Shaping a nanobody against AdaA

A glutamine juts from one of the helices of AdaA, a bifunctional transcriptional activator and DNA repair enzyme, and two loops of our starting nanobody hydrogen-bond to it. Around it lie hydrophobic side chains and, farther along, a pair of lysines. Every structure and outcome here comes from computation, and no affinity has been measured.

The target: MHNEGVTLTNEHWQAIIHNDPSYDSKFFYAVKSTGIFCRPSCKSRIPNKNNVRIFHHAEQALNENFRPCKRCKPNGLTLPNEEWVEQIKEYIEKHFDELLTLDILAEMCHGSPFHLQRTFKKMTGISPIEYIQQFRIVKAAEHLLHSNQPIKEISTAVGIENPEYFATLFKKKTGFTPTEYRKKNEMKEGYNNEFLQK

The starting nanobody: QVQLVEYGGGSVQAGGYLRLSCVASGSLIAYLRAGWYRQAPGKERELVASIILERFADYADSVKGRFTISRDNAKNTVYLQMNSLKPEDTAVYYCAAAPSSDSDPDYWGQGTQVTVSS

The two are predicted to dock like this:
């Protein structure tokens, strides 16, 4: 009986949880939730057992769109920095309203915090923490333009718990307080409506 | 490294138009403020136009009503539409990007020449 979803054996699992290098030539494991494949000796966070796939060859993992771990470099493969930075951006954009730290990003994107920060900044021009702030501000600006939601609620919705800090950050980044930003757009649209009405 | 490259410069008769574009090698979402500067021979570099996000633009008085800045974050591109060009608009035009409205630009293009003849 064939199972298209290959599950790991107890032997595979023991090698993974013990970071056993004697299995590095025997198989690779892939994590469905991150899209990353690793060698058994990888020192990255031990995954949820239910998310693990097993491959005998790195090419098989690549063909199913798994990417090589930046930390352990399975089969000598290295994820290009451009692709790794895109993975980090995608994680930020999906999780911007949650707690995000450099350590969380490094853990979920399989790298060291220091290397992640340096590589991300080199490739994008700003740190990962600054990128999170920028993305949250972009999302907050969308809420300000498209809703009457109170400023406090917008702050929370974009992952900034302190509304006073949110207002300060928003003004620093955009040049307007959240209230000014919303009001300026409303005045601009009101002017356009008067003009069109003649 | 983030790089900015300007396109669309050239020579045009007074009263004509040009459209400049600036393509970034990185994501423009990281740079909430983008702008165009110009420098004529013997003069200091001056801000021509800036834009915050994709929404709010600001212009130097000398170009208001004639120039329009816009940006398309999906294409990593900033535009400057220049209409009703005057000989006084002759300069090297530079694209610049900054992380926020209160910071100096972190990145500059190499510039593109715009020449407006009488």
């Amino acid at each position: 009986m064939h199972n298209e979803g290959v599950t790991l054996t107890n032997e595979h699992w023991q090698a993974i949880i013990h970071n056993d290098p004697s299995y590095d030539s025997k198989f690779f494991y892939a994590v469905k939730s991150t899209g990353i494949f690793c060698r058994p000796s990888c020192k990255s966070r031990i995954p949820n057992k239910n998310n693990v796939r097993i491959f005998h060859h790195a090419e098989q993992a690549l063909n199913e769109n798994f990417r090589p771990c930046k930390r352990c470099k399975p089969n000598g493969l290295t994820l290009p920095n451009e692709e790794w930075v895109e993975q980090i951006k995608e994680y930020i954009e999906k999780h911007f309203d949650e707690l995000l730290t450099l350590d969380i990003l490094a853990e979920m994107c399989h790298g060291s915090p220091f290397h992640l920060q340096r590589t991300f900044k080199k490739m994008t021009g700003i740190s990962p923490i600054e990128y999170i702030q920028q993305f949250r501000i972009v999302k907050a600006a969308e809420h300000l333009l498209h809703s009457n939601q109170p400023i406090k609620e917008i702050s929370t919705a974009v992952g900034i718990e302190n509304p006073e800090y949110f207002a300060t950050l928003f003004k620093k980044k955009t040049g307007f307080t959240p209230t000014e930003y919303r009001k300026k757009n409303e005045m601009k649209e009101g002017y356009n409506n008067e003009f069109l009405q003649k | 490294q983030v790089q900015l490259v300007e396109y669309g410069g050239g020579s045009v008769q007074a009263g004509g138009y040009l459209r400049l574009s600036c393509v970034a090698s990185g994501s423009l979402i990281a740079y909430l403020r983008a702008g165009w500067y110009r420098q004529a021979p013997g003069k200091e570099r001056e801000l021509v136009a800036s834009i915050i996000l994709e929404r709010f633009a600001d212009y130097a008085d000398s170009v208001k009503g004639r120039f329009t800045i816009s940006r398309d974050n999906a294409k990593n591109t900033v535009y400057l539409q220049m209409n009703s060009l005057k000989p006084e608009d002759t300069a090297v035009y530079y694209c610049a990007a900054a992380p926020s409205s209160d910071s100096d630009p972190d990145y500059w293009g190499q510039g593109t020449q715009v020449t407006v003849s009488s």

Residues are numbered sequentially along each chain, without an antibody numbering scheme. The glutamine is the target's Q134, and the lysines are K172 and K173. Each candidate makes replacements in the nanobody and is compared with the working design, the best so far.

1. There is reason to expect that G26Q and A30I, both in CDR1, make binding stronger. I30 keeps alanine's backbone hydrogen bond to the target's Q134 and its contact with I126, and now also rests against Y131 and Q134. Q26 only grazes the target's K89. Better hydrophobic filling at position 30 is the likelier explanation, and both replacements enter the working design.

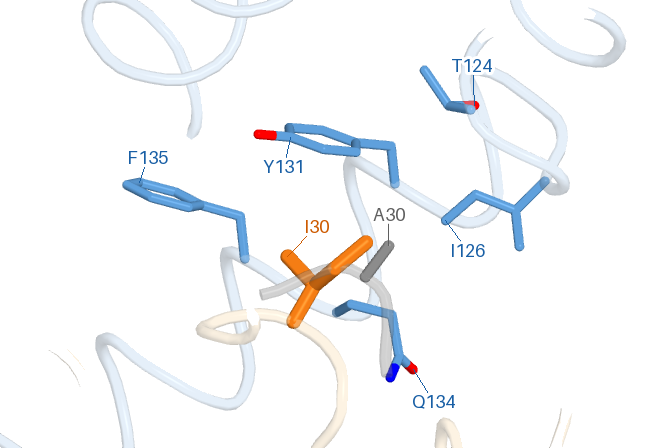
A30I among the target's I126, Y131 and Q134, with the old side chain gray, the new one orange and target residues blue. The close-ups each come from a single predicted structure, whose polar contacts are dashed; the text follows the consensus of the predictions, so the two can differ.

2. If I52V in CDR2 and S101F in CDR3 are introduced, the predicted verdict is weaker binding. V52 still meets the target's T174. F101 lies against that same stretch but loses serine's hydrogen bonds to the backbone of K172 and G175, and the nanobody's D102 loses its salt bridge to K172. Added bulk may not repay those polar contacts, and the pair is dropped.

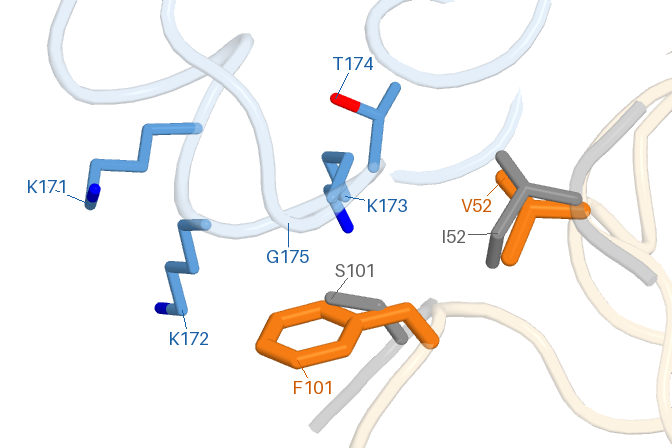
S101F and I52V beside the target's K172, K173, T174 and G175.

3. On this prediction, Q26G, I30A, R55S and P99L would make binding much weaker. They undo the CDR1 changes and remove the arginine that paired with the target's E189. No reliable bound arrangement emerges, so new contacts cannot explain the result. The working design stands.

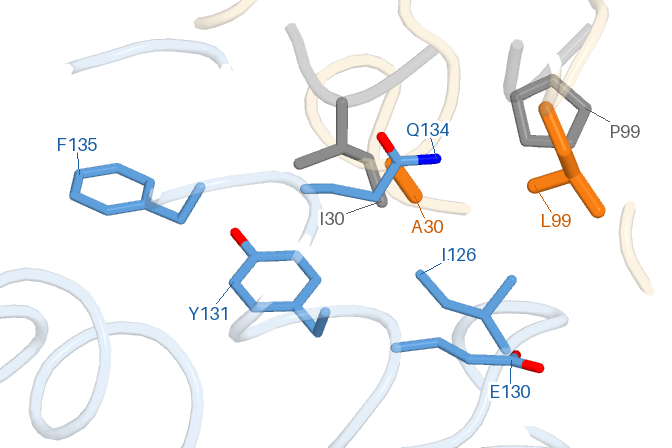
I30A and P99L with the target's I126, Y131 and Q134.

4. After R55G and F56I in CDR2, the predicted affinity is lower. Glycine gives up arginine's hydrogen bond to the target's N185 and its salt bridge to E189. I56 keeps phenylalanine's contacts with F176, Y181 and K184 but falls short of N185 and K188. Shrinking both neighbors may leave too little grip, and neither is kept.

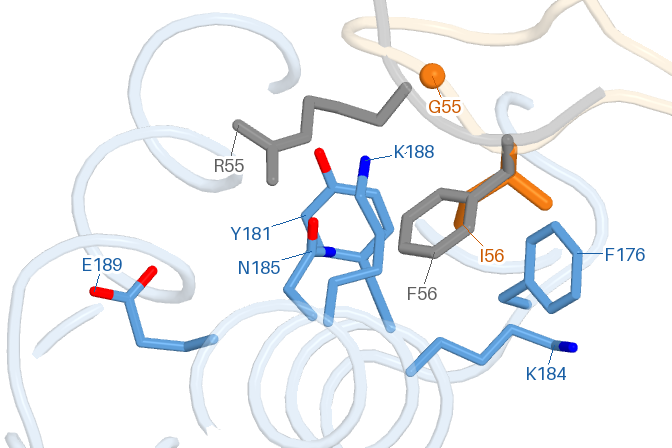
R55G and F56I near the target's F176, Y181, N185 and E189.

5. P99F and S100E in CDR3 may render the nanobody more potent at binding. F99 retains proline's backbone hydrogen bond to the target's Q134 and lays a ring against I126. Where serine simply touched K173, E100 forms a salt bridge with it and also contacts K172. A ring on hydrophobic surface and an acid beside lysines both make chemical sense, and the two join the working design.

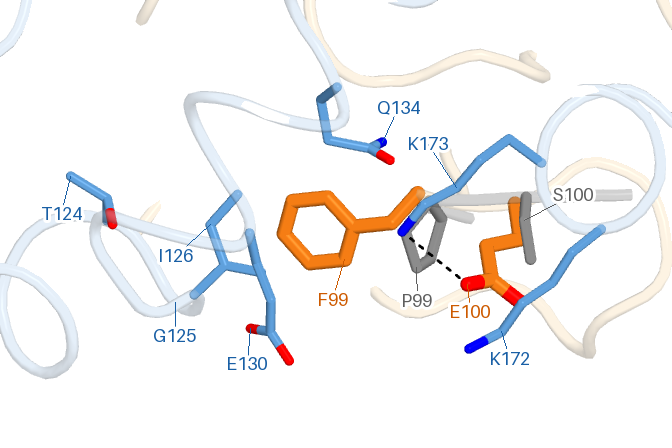
P99F and S100E with the target's I126, Q134, K172 and K173.

6. We can expect R55T, F56I, A57T and S101G to strengthen binding. T55 still touches the target's L145 and hydrogen-bonds to Y181, giving up arginine's salt bridge to E189 but also its like-charge encounter with K188. I56 sits against F176, Y181 and K184, while T57 finds no lasting partner. G101 keeps only the backbone-to-backbone bond with K173, and the nanobody's L53 gains contact with A141. All four are carried forward. F56I also appeared in candidate 4, so its partners seem to matter.

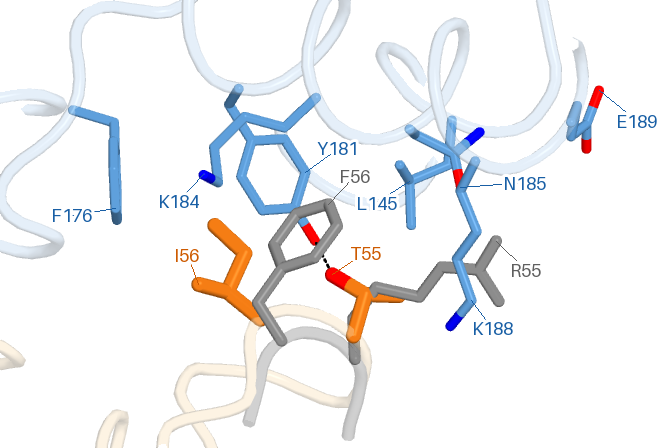
R55T and F56I beside the target's L145, F176, Y181 and K188.

7. With Q26M, L32P, L53M and F99G, the predicted verdict is a large loss of binding. M26 forfeits a hydrogen bond to the target's K89, P32 adds contact with Q134, and M53 misses A141. G99 loses phenylalanine's hold on G125, I126 and Q134, and the nanobody's E100 loses its salt bridge. A loosened CDR3 is one plausible cause, and the set is discarded.

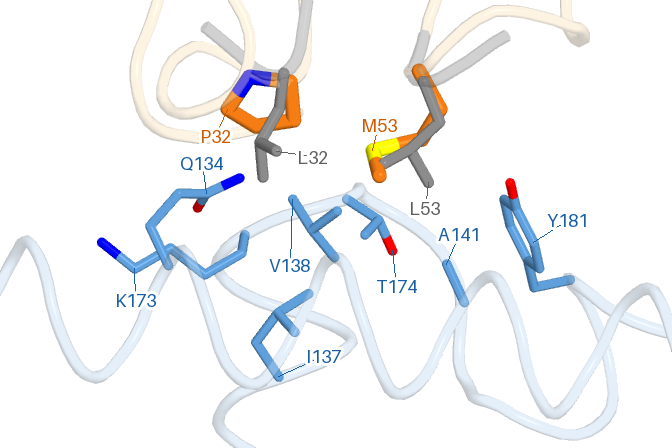
L53M and L32P with the target's Q134, V138, A141 and K173.

8. As modelled, Y31W, L32T, L53F and G101D would make binding far weaker. W31 has no steady partner, and T32 trades the target's K173 for T174 and a hydrogen bond to Q134. F53 adds I137 and T174 to leucine's contacts, while D101 adds T174 and G175. These broader contacts do not explain the loss, and nothing is kept.

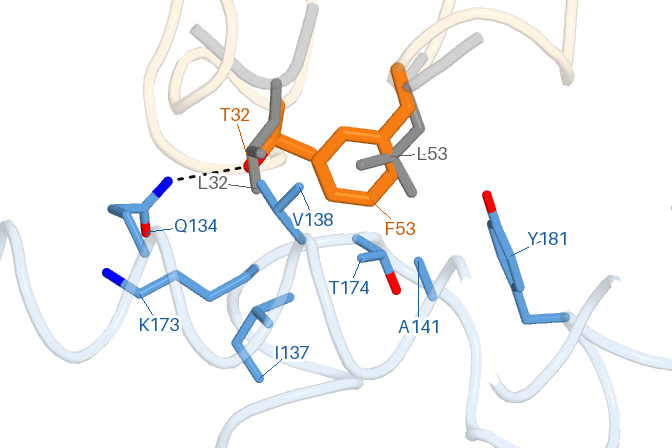
L53F and L32T among the target's Q134, I137, V138 and T174.

9. After I29G, Y31F, T55P and F99L, the computed affinity is much lower. Isoleucine lay against the target's F135 and V138, whereas G29 just brushes V138. F31 makes no stable contact, P55 cannot supply threonine's hydrogen bond to Y181, and L99 keeps I126 but loses G125. Several footholds shrink at once, which probably adds up, so the working design stays.

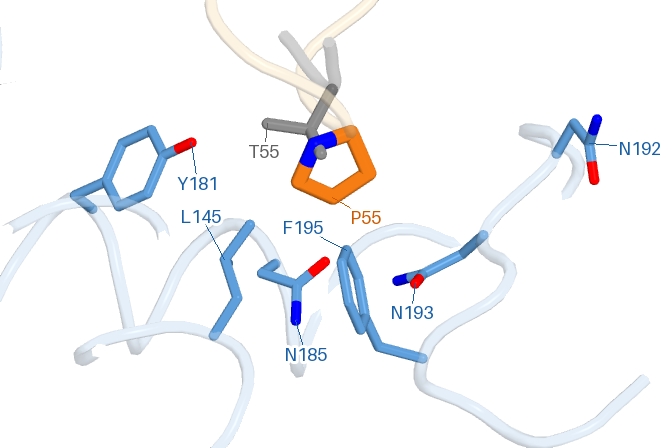
T55P near the target's L145, Y181 and N185.

10. Y31N, L53F, T55N and F99Y may leave the nanobody far less potent at binding. N31 has no regular partner, and F53 adds the target's T174. N55 bonds to N185 and K188 instead of Y181, and Y99 gains a hydrogen bond to the backbone of T124. The nanobody's E100, however, loses its salt bridge to K173, which the new bonds may not offset. The candidate is set aside.

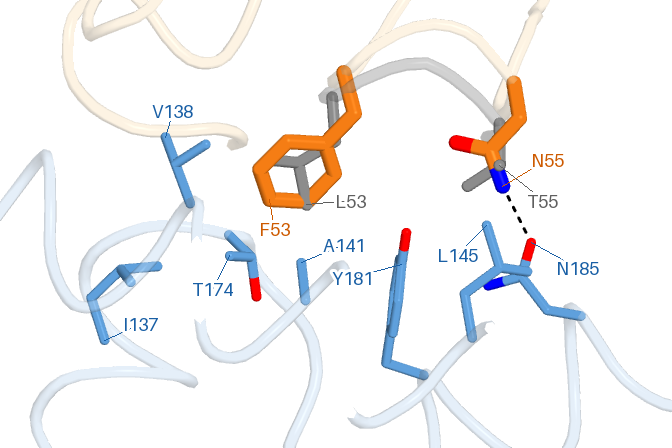
L53F and T55N with the target's V138, T174, Y181 and N185.

11. There is reason to expect that Y31N and L32Y make binding much weaker. N31 now touches the target's V138, and Y32 keeps K173 while hydrogen-bonding to the backbone of Q134. In CDR2, though, L53 loses V138, T55 loses its bond to Y181, and E54 approaches the target's like-charged E142. The larger ring may displace the neighboring loop, and the pair is rejected.

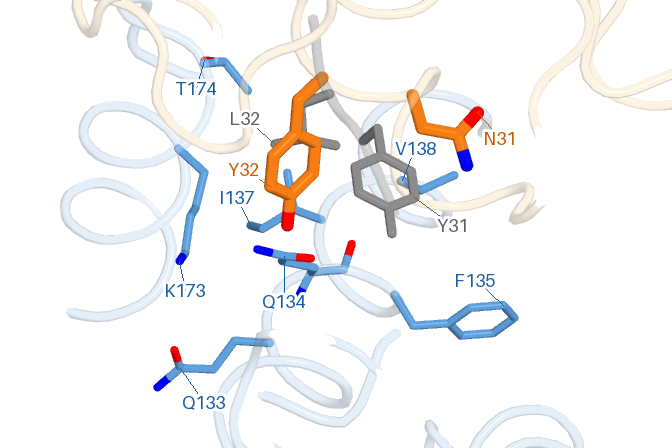
L32Y and Y31N beside the target's Q134, V138 and K173.

12. If I29E, I30F, D102N and Y107F go in, the forecast is sharply impaired binding. E29 only skims the target's F135 and V138, a hydrophobic patch ill suited to a charge. F30 keeps isoleucine's contacts and adds F135, while positions 102 and 107 remain marginal. The acid is the natural suspect, though it is not tested alone. None is retained.

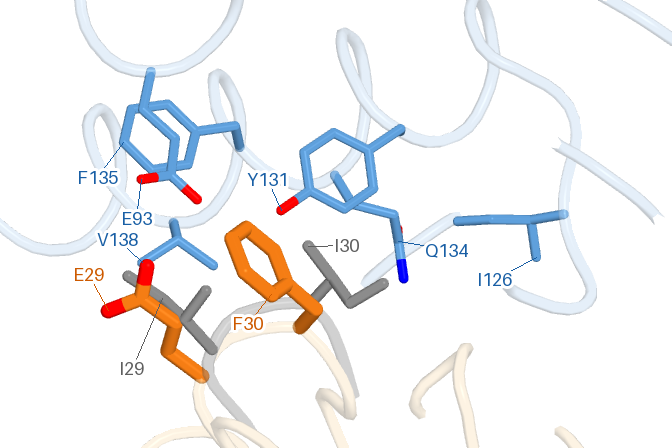
I30F and I29E against the target's Y131, Q134, F135 and V138.

13. On this prediction, F99T and D102E would weaken binding greatly. T99 keeps the backbone bond to the target's Q134 but loses G125 and I126. E102 has no steady contact, where aspartate had only faint ones. This suggests the ring at position 99 matters beyond its backbone bond, and F99 and D102 stay.

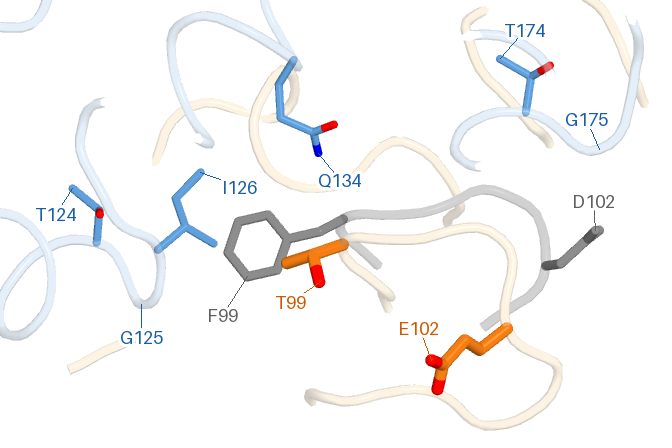
F99T and D102E near the target's G125, I126, Q134 and T174.

14. After I30N and L53I, the modelled affinity is far lower. N30 keeps the backbone bond to the target's Q134 but puts a polar amide against I126 and Y131. I53 loses V138 and only grazes A141 and Y181, perhaps because it branches closer to the backbone than leucine does. Either could be responsible, and both are dropped.

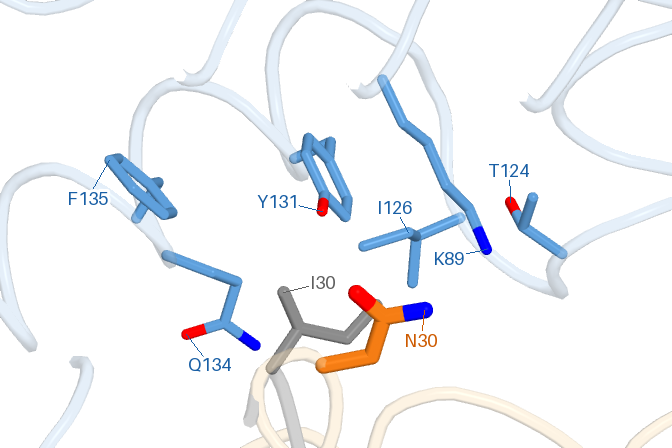
I30N beside the target's I126, Y131 and Q134.

15. I29R, I30V, L53I and T55F may render the nanobody much less potent at binding. R29 forms a salt bridge with the target's E142, but nears the positive K139 and loses V138. V30 keeps isoleucine's partners and adds F135, while F55 spreads from Y181 to K188 without threonine's hydrogen bond. I53 again makes only faint contact, a possible shared cause with candidate 14. The working design holds.

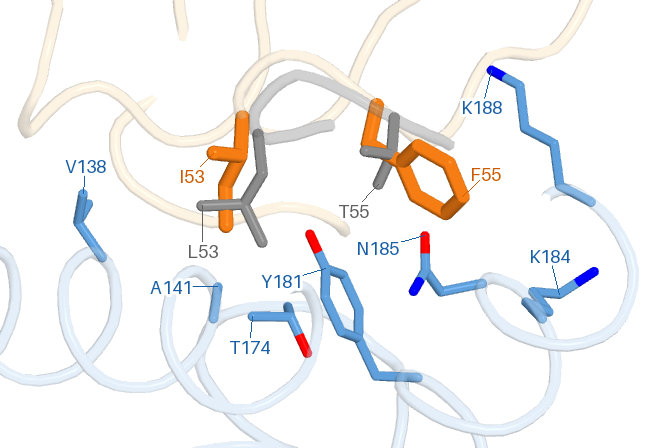
T55F and L53I with the target's V138, A141, Y181 and K188.

16. L32W, L53F, T55E and D102H are expected to make binding far weaker. Large rings replace the leucines that met the target's K173 and V138, and an acid replaces the threonine beside L145. Crowding is conceivable, but the complex cannot be placed with confidence, so the cause stays open. The set is discarded.

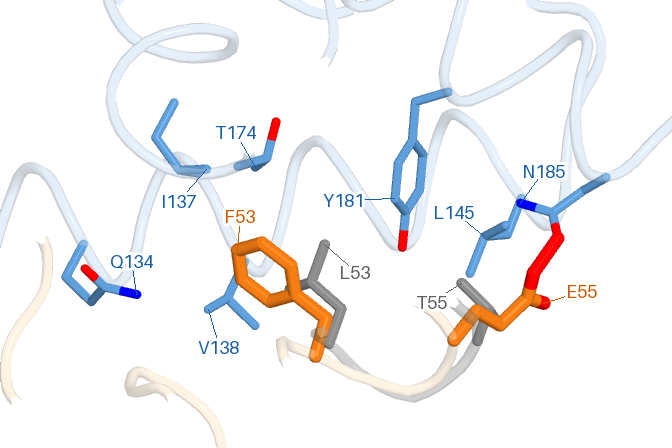
L53F and T55E with the target's V138, L145 and Y181.

17. If L32M and L53V are introduced, the predicted verdict is severe impairment. M32 keeps the target's K173 and adds Q134 and V138. The shorter V53 loses V138 and hardly reaches A141 or Y181, and the nanobody's E54 again nears the target's E142. Poor filling at position 53 seems likely, and neither replacement is kept.

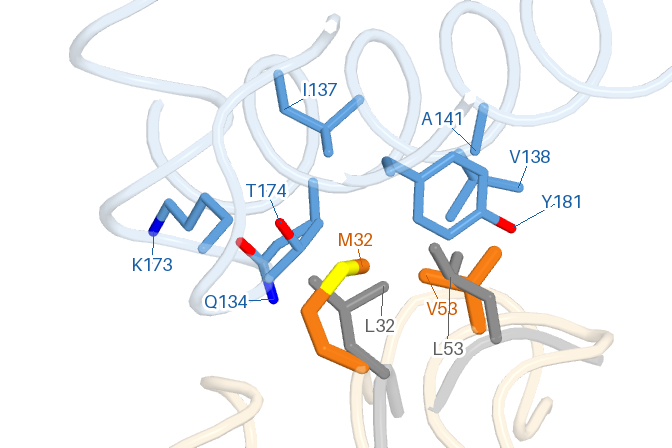
L32M and L53V among the target's Q134, V138, A141 and Y181.

The best design overall is candidate 6, which combines G26Q, A30I, R55T, F56I, A57T, P99F, S100E and S101G. It is predicted to bind much more strongly than the start, with a confidently modelled interface.

Its sequence: QVQLVEYGGGSVQAGGYLRLSCVASQSLIIYLRAGWYRQAPGKERELVASIILETITDYADSVKGRFTISRDNAKNTVYLQMNSLKPEDTAVYYCAAAFEGDSDPDYWGQGTQVTVSS

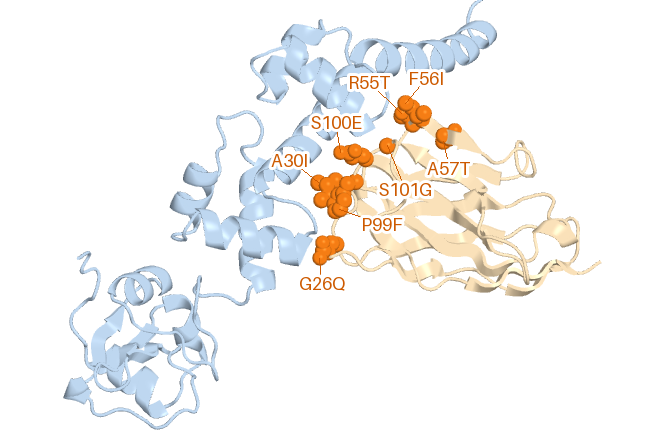
The whole final complex, with the target pale blue, the nanobody pale orange and side chains that differ from the start as orange spheres.

What does AdaA want from a binder? Since replacements always come in groups, each preference is an inference. The predictions favor hydrophobic side chains around the target's Q134: I29 against F135 and V138, I30 against Y131, and F99 against G125 and I126, with the backbones of positions 30 and 99 bonded to Q134 itself. At the target's K173 they favor L32, an acidic E100 and a small G101 that pairs backbone to backbone. Around the target's Y181 they favor L53 reaching across to V138 and A141, T55 supplying a hydrogen bond, and I56 beside F176.

They disfavor glycine or a charge at position 29, a polar side chain at 30, and giving up phenylalanine at 99. Above all, they favor keeping the leucines at 32 and 53: every candidate that changes either is predicted to bind far more weakly, even when the new side chain touches more of the target.